A minibinder for a Neoehrlichia polyketide cyclase family protein

The surface covered by the binder was a largely hydrophobic pocket, lined by β-strands and bordered by helices and loops, on a Neoehrlichia protein of the polyketide cyclase / dehydrase and lipid transport family. The 65-residue binder engaged it with two helices. All structures here were modelled, so every effect on binding is a prediction, not a measurement.

Target sequence: MPNEYKFWSEDIVDFCATDLFSIVLDVEKYPDFLPWCTAVYIKNRGDKFIVADLIASFKGIRGSYSSYIRFCAPTSTDDGWIKIESIEGIFDFLYSNWVFIPCNSKKSLVRFCINCSFKYKALHSMFNFTSPIIQKNLILAFKNRASYLFNRDLNA

Starting binder: EKKEALLEILKEVFKEAFENFKKEFEKFKKKNGDDDDDKDPKLMLYLVLFMLDGVMYFFFRLLRK

Each mutant was made from, and compared with, the running best, initially the starting design. Three-letter residue names refer to the target unless assigned to the binder.

1. The first mutant changed asparagine 20 to serine, glutamate 24 to lysine and methionine 56 to histidine. The old residues touched, respectively, Asn137, Ile133 and the aromatic cluster of Tyr30, Phe33 and Trp98. Swapping in these edits left a far weaker predicted binder, with no reliable placement on the target. Polar histidine may have suited that greasy cluster poorly.

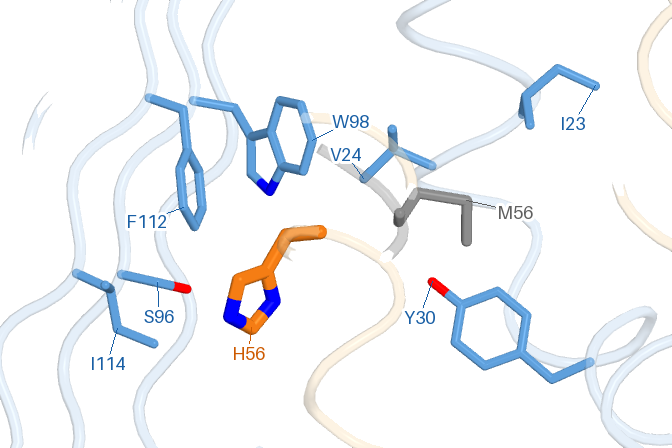
Methionine 56 to histidine near Tyr30 and Trp98, with the old side chain gray, the new one orange and target residues blue. Each close-up shows one of several predicted models, with close polar atoms joined by dashes; the description keeps to bonds found in a majority of the models.

2. Lysine 42 to arginine, leucine 47 to valine and leucine 52 to glutamine altered the second helix, where the old residues grazed Ile61, met Met126 and Phe127, and lay against Tyr30 and Leu34, respectively. Bearing these substitutions, the binder was predicted to bind more strongly, and it became the running best. Arginine rested on Ile61, valine kept leucine's partners, and glutamine hydrogen-bonded to Trp36 and Tyr65. Satisfying polar groups within the pocket plausibly helped, although no edit was tested alone.

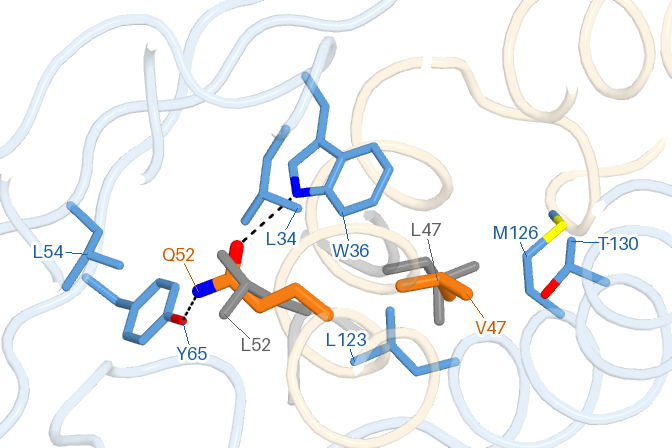
Leucine 52 to glutamine and leucine 47 to valine, with Trp36, Tyr65 and Met126.

3. Next came phenylalanine 14 to tryptophan, alanine 17 to isoleucine and tyrosine 57 to phenylalanine. The first two sites shared Leu138, while the tyrosine hydrogen-bonded to Ser9 and the Glu10 backbone. With these edits, binding was likely to be far poorer, and no credible complex emerged. Crowding along the first helix or loss of the tyrosine hydroxyl could have been responsible.

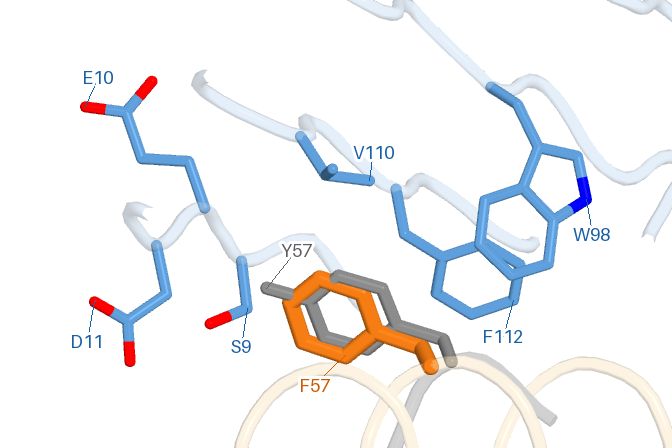
Tyrosine 57 to phenylalanine, with Ser9, Glu10 and Trp98.

4. Phenylalanine 28 to leucine and phenylalanine 60 to leucine accompanied lysine 65 to proline. One ring touched Phe129, the other Leu20, Ile23, Val24 and Trp98; the lysine backbone bonded to Asp14. Under these edits, predicted binding was far worse, and the binder's position was uncertain. Leucine may have underfilled the aromatic sites, and proline lacks a backbone hydrogen-bond donor.

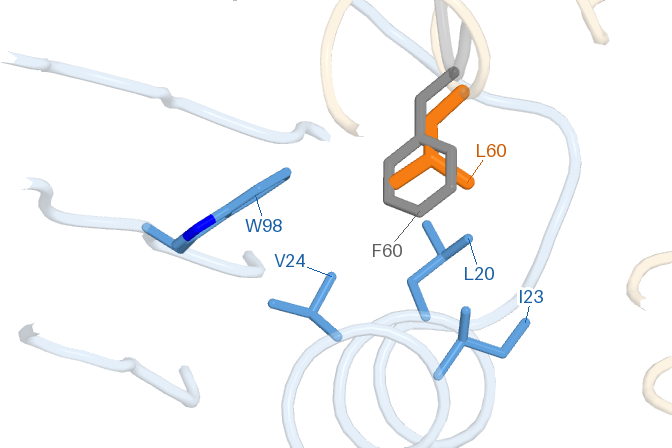
Phenylalanine 60 to leucine, among Leu20, Ile23, Val24 and Trp98.

5. This mutant combined phenylalanine 18 to isoleucine, phenylalanine 28 to tryptophan and arginine 42 to isoleucine. Their respective contacts had been Pro35, Trp36 and Phe58; Phe129; and Ile61. The swaps left a much weaker binder in the model, without a dependable binding geometry. Losing the ring beside Trp36 was one possible cause.

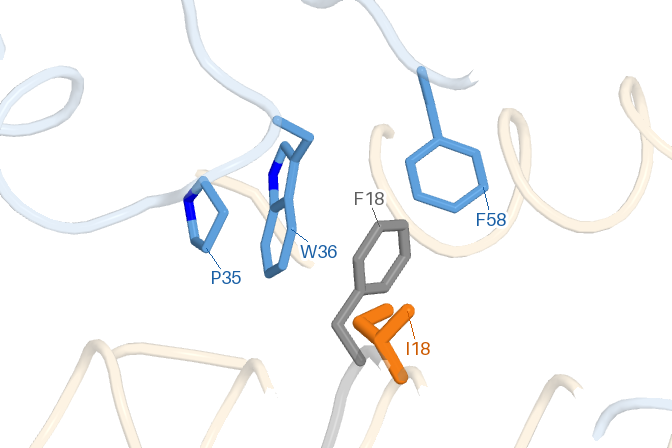
Phenylalanine 18 to isoleucine, with Pro35, Trp36 and Phe58.

6. Alanine 5 to tyrosine, at a site without steady contacts, joined methionine 51 to isoleucine and glutamine 52 to asparagine. Methionine had spanned Phe127, Ser131 and Ile134, and glutamine had touched Tyr30, Leu34 and Trp36. So substituted, the binder was expected to bind less strongly. Tyrosine reached Leu149 and Phe150, and asparagine preserved both hydrogen bonds, but isoleucine retained only Phe127 and asparagine packed only against Leu34. The shorter side chains probably filled the pocket less well.

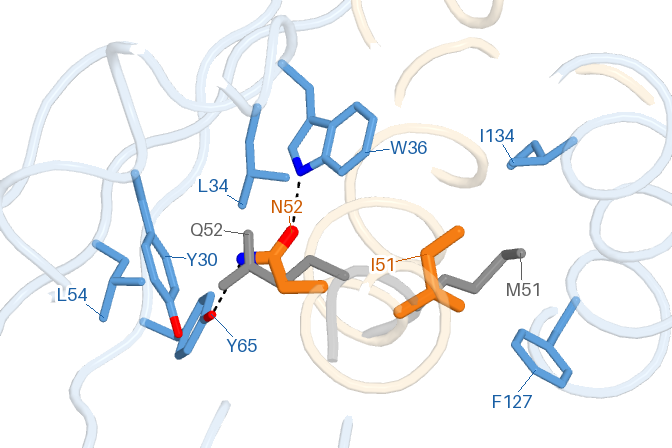
Glutamine 52 to asparagine and methionine 51 to isoleucine, with Trp36, Tyr65 and Phe127.

7. Leucine 45 to lysine was paired with leucine 63 to isoleucine. The former leucine lay against Ala56, Phe58, Ile61 and their neighbours, the latter against Val13, Phe15 and Phe142. Once the pair was introduced, binding was likely to be much poorer, and modelling gave no trustworthy arrangement. A long, charged side chain may have been hard to accommodate at position 45.

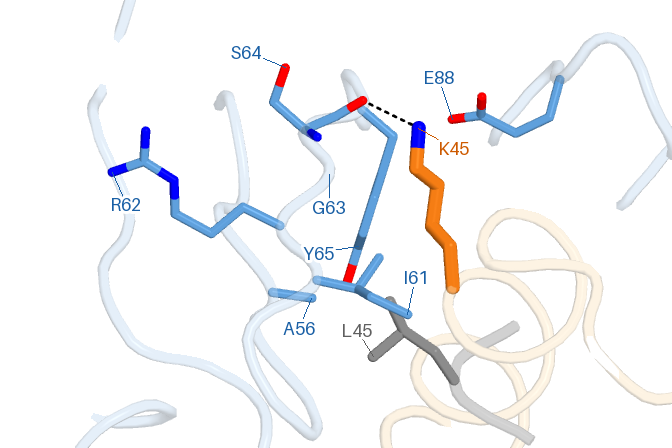
Leucine 45 to lysine, with Ala56, Ile61 and Tyr65.

8. Valine 48 to leucine and methionine 56 to isoleucine replaced residues touching, respectively, Trp36 and the patch of Val24, Tyr30, Phe33 and Trp98. Under these edits, computed binding was better, and the mutant became the running best. Leucine additionally reached Phe58, while isoleucine exchanged Val24 for Leu34. Improved hydrophobic fit may have outweighed the lost hydrogen bond between binder Gln52 and Trp36.

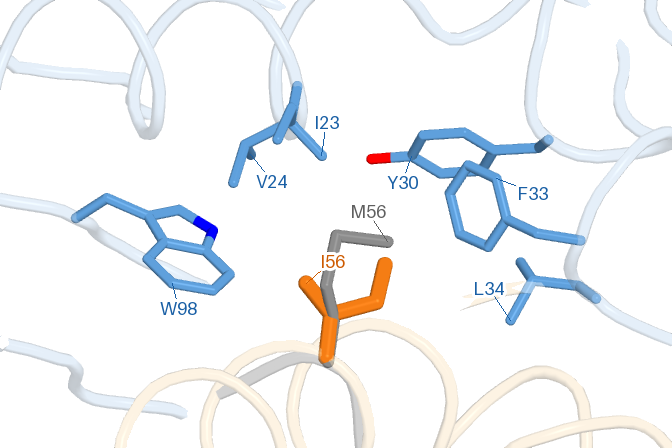
Methionine 56 to isoleucine, with Tyr30, Phe33, Leu34 and Trp98.

9. The edits were aspartate 40 to leucine, leucine 49 to methionine and aspartate 53 to glutamate. The old residues, in order, brushed Met126, contacted Ala56 and Tyr65, and hydrogen-bonded to Ser96. Swapping them gave a stronger predicted binder, which was carried forward as the running best. The new leucine still barely met Met126, but methionine added Gly63 and Ser64, and glutamate bonded to both Ser96 and Trp98. Binder Gln52 also regained its bond to Trp36. Longer reach toward the strands was a plausible benefit.

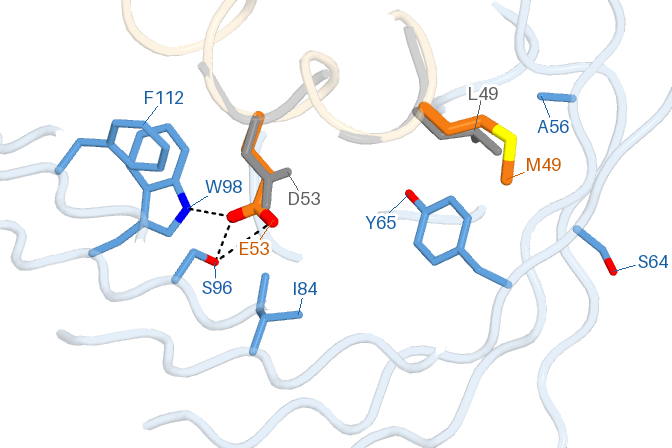
Aspartate 53 to glutamate and leucine 49 to methionine, with Tyr65, Ser96 and Trp98.

10. Phenylalanine 28 to tyrosine, beside Met126 and Phe129, came with proline 41 to lysine, beside Phe58 and Lys59. Bearing both, the binder had roughly unchanged predicted strength, so the running best stood. Tyrosine kept the same partners and lysine traded Phe58 for Ile61, suggesting that both sites allowed some variation.

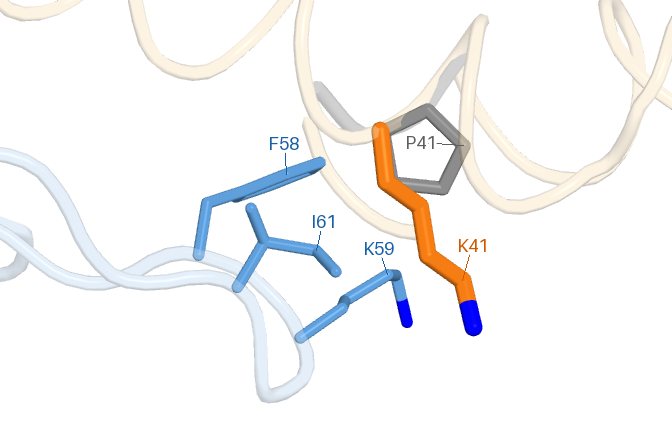
Proline 41 to lysine, with Phe58, Lys59 and Ile61.

11. Glutamate 12 to arginine and aspartate 38 to glycine changed a salt-bridge partner of Arg145 and a neighbour of Ile61. With both made, binding was likely to be poorer. The bridge disappeared, arginine sat near the similarly charged Arg152, and glycine made no lasting contact. Charge reversal beside a basic patch probably contributed, though glycine can also loosen a helix.

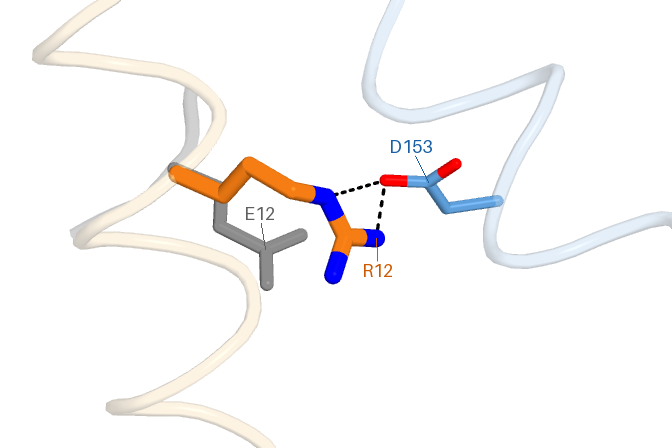
Glutamate 12 to arginine near Asp153, with the old binder laid onto the new pose.

12. Leucine 7 to isoleucine, alanine 17 to threonine and phenylalanine 50 to leucine followed. Leucine had touched Ile23 and Phe33, alanine Asn137 and Leu138, and phenylalanine a broad pocket including Tyr5, Phe91 and Ile114. Under these edits, modelled binding was essentially unaffected, and none was kept. Position 7 lost Phe33, position 17 its backbone bond to Asn137, and position 50 both Tyr5 and Ile114. The remaining hydrophobic contacts apparently sufficed.

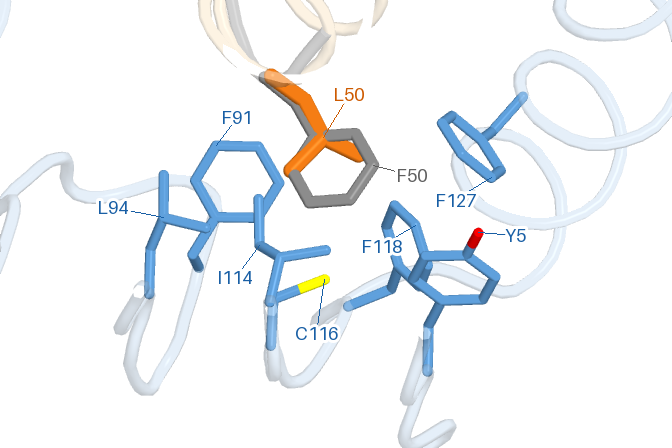
Phenylalanine 50 to leucine, with Tyr5, Phe91, Ile114 and Phe127.

13. Leucine 6 to isoleucine and phenylalanine 58 to glutamine joined phenylalanine 28 to tyrosine. Position 6 had touched Phe15 and Ile23, and position 58 Gln135, Leu138 and Ile139. The swaps left an about equally good predicted binder and were not retained. Isoleucine and tyrosine preserved their contacts while glutamine scarcely reached the target, implying that the binder's ring at 58 contributed little.

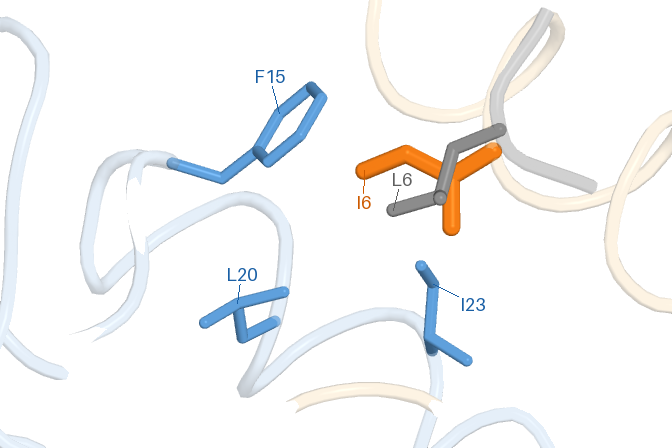
Leucine 6 to isoleucine, with Phe15, Leu20 and Ile23.

14. Phenylalanine 28 to tyrosine recurred with valine 13 to phenylalanine and asparagine 20 to glutamate. Valine had nestled against Leu138, Ala141 and Phe142; asparagine had skimmed Asn137. Carrying these, the binder was predicted to bind far less strongly. The ring at 13 reached Arg145 and Leu149 instead of Leu138, and hydrogen bonds from the first helix to Asn137 and Asn144 vanished. Since the tyrosine had been tolerated before, bulk at 13 or charge at 20 was the likelier cause.

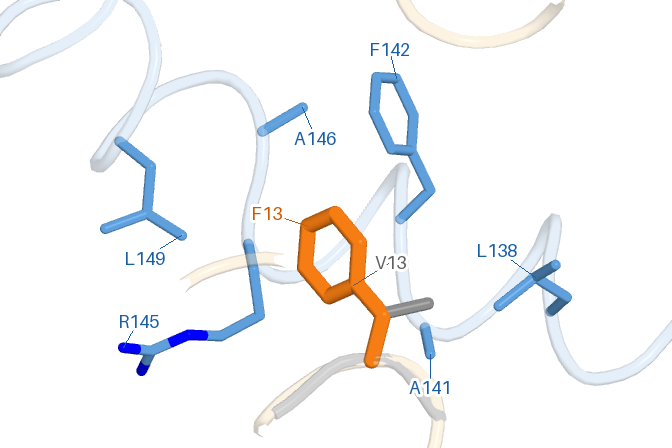
Valine 13 to phenylalanine, with Leu138, Phe142, Arg145 and Leu149.

15. This mutant carried leucine 45 to threonine, phenylalanine 58 to leucine and lysine 65 to glutamine, at the sites by Ile61, Leu138 and Asp14. With these made, binding was likely to be comparable, leaving the running best in place. Threonine packed less widely but hydrogen-bonded to the Ile61 backbone, perhaps in compensation. Leucine still touched Leu138, and glutamine kept the backbone bond to Asp14.

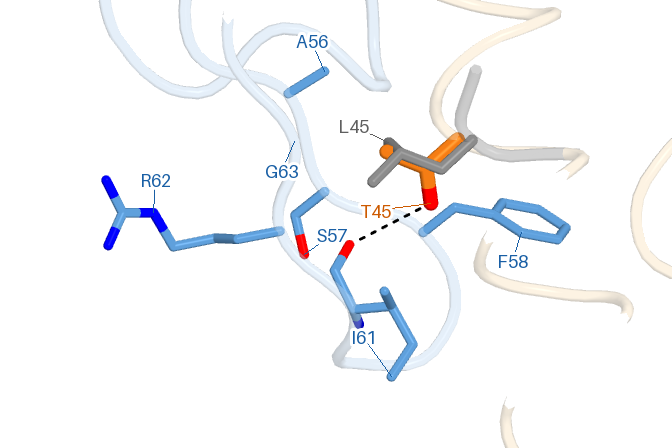
Leucine 45 to threonine, with Ala56, Phe58 and Ile61.

16. Alanine 17 to aspartate, phenylalanine 28 to valine and valine 47 to serine altered the contact with Asn137 and Leu138 and two contacts with Met126. Under these edits, predicted binding was much worse. Aspartate shifted to Ala141, valine to Ile133, and serine held only Phe127. Reduced hydrophobic cover around Met126, or a charge facing Leu138, may have been to blame.

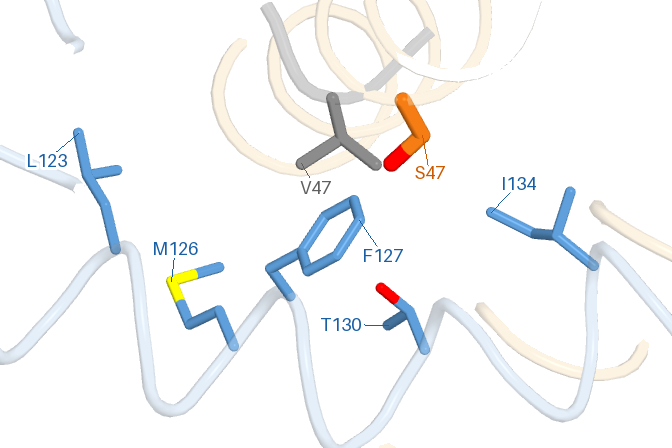
Valine 47 to serine, with Met126, Phe127 and Thr130.

17. Lysine 2 to arginine, leucine 45 to tyrosine and arginine 61 to tyrosine replaced a neighbour of Phe15 and Leu154, the leucine by Ile61, and a salt-bridge partner of Asp11. The swaps left a far weaker predicted binder that could not be placed convincingly. Tyrosine may have been too large where leucine and threonine had fitted, and it could not replace arginine's charge at 61.

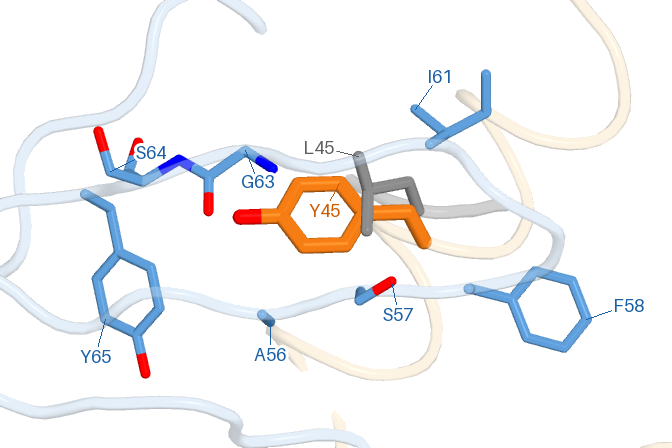
Leucine 45 to tyrosine, with Ala56, Phe58, Ile61 and Tyr65.

The best design overall was mutant 9, which also carried the edits of mutants 2 and 8. Its modelled interface was confident, and it was predicted to bind far better than the starting design.

Final binder: EKKEALLEILKEVFKEAFENFKKEFEKFKKKNGDDDDDKLPRLMLYVLMFMQEGVIYFFFRLLRK

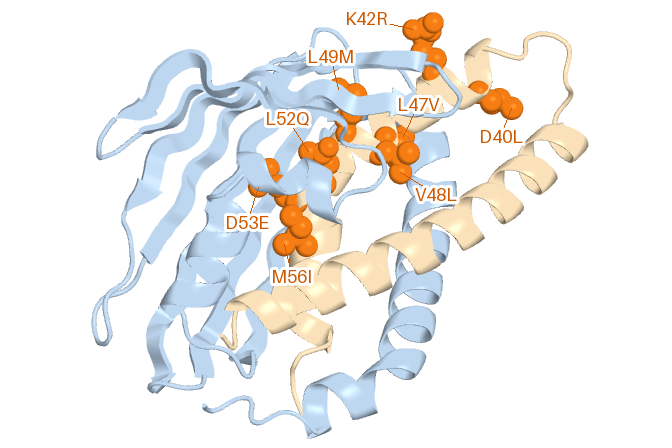
The final complex, with the target pale blue, the binder pale orange and side chains differing from the start as orange spheres.

Although edits were only tested in groups, the predictions favored a hydrophobic second helix with well-placed polar partners. On the binder, Leu48, Met49, Met51, Ile56 and Phe60 supplied packing, while Gln52, Glu53 and Tyr57 reached the target's Trp36 and Tyr65, Ser96 and Trp98, and Ser9. The binder's first helix appeared to need compact, uncharged residues at 13 and 17, aromatic rings at 14, 18 and 28, and an acid at 12 facing Arg145; its Arg61 paired with Asp11. Positions 41, 50 and 58 accepted the alternatives tried. The predictions argued against extra bulk on the first helix's contact face, long or large side chains at 45, polar replacements at 47 and 56, and broken salt bridges.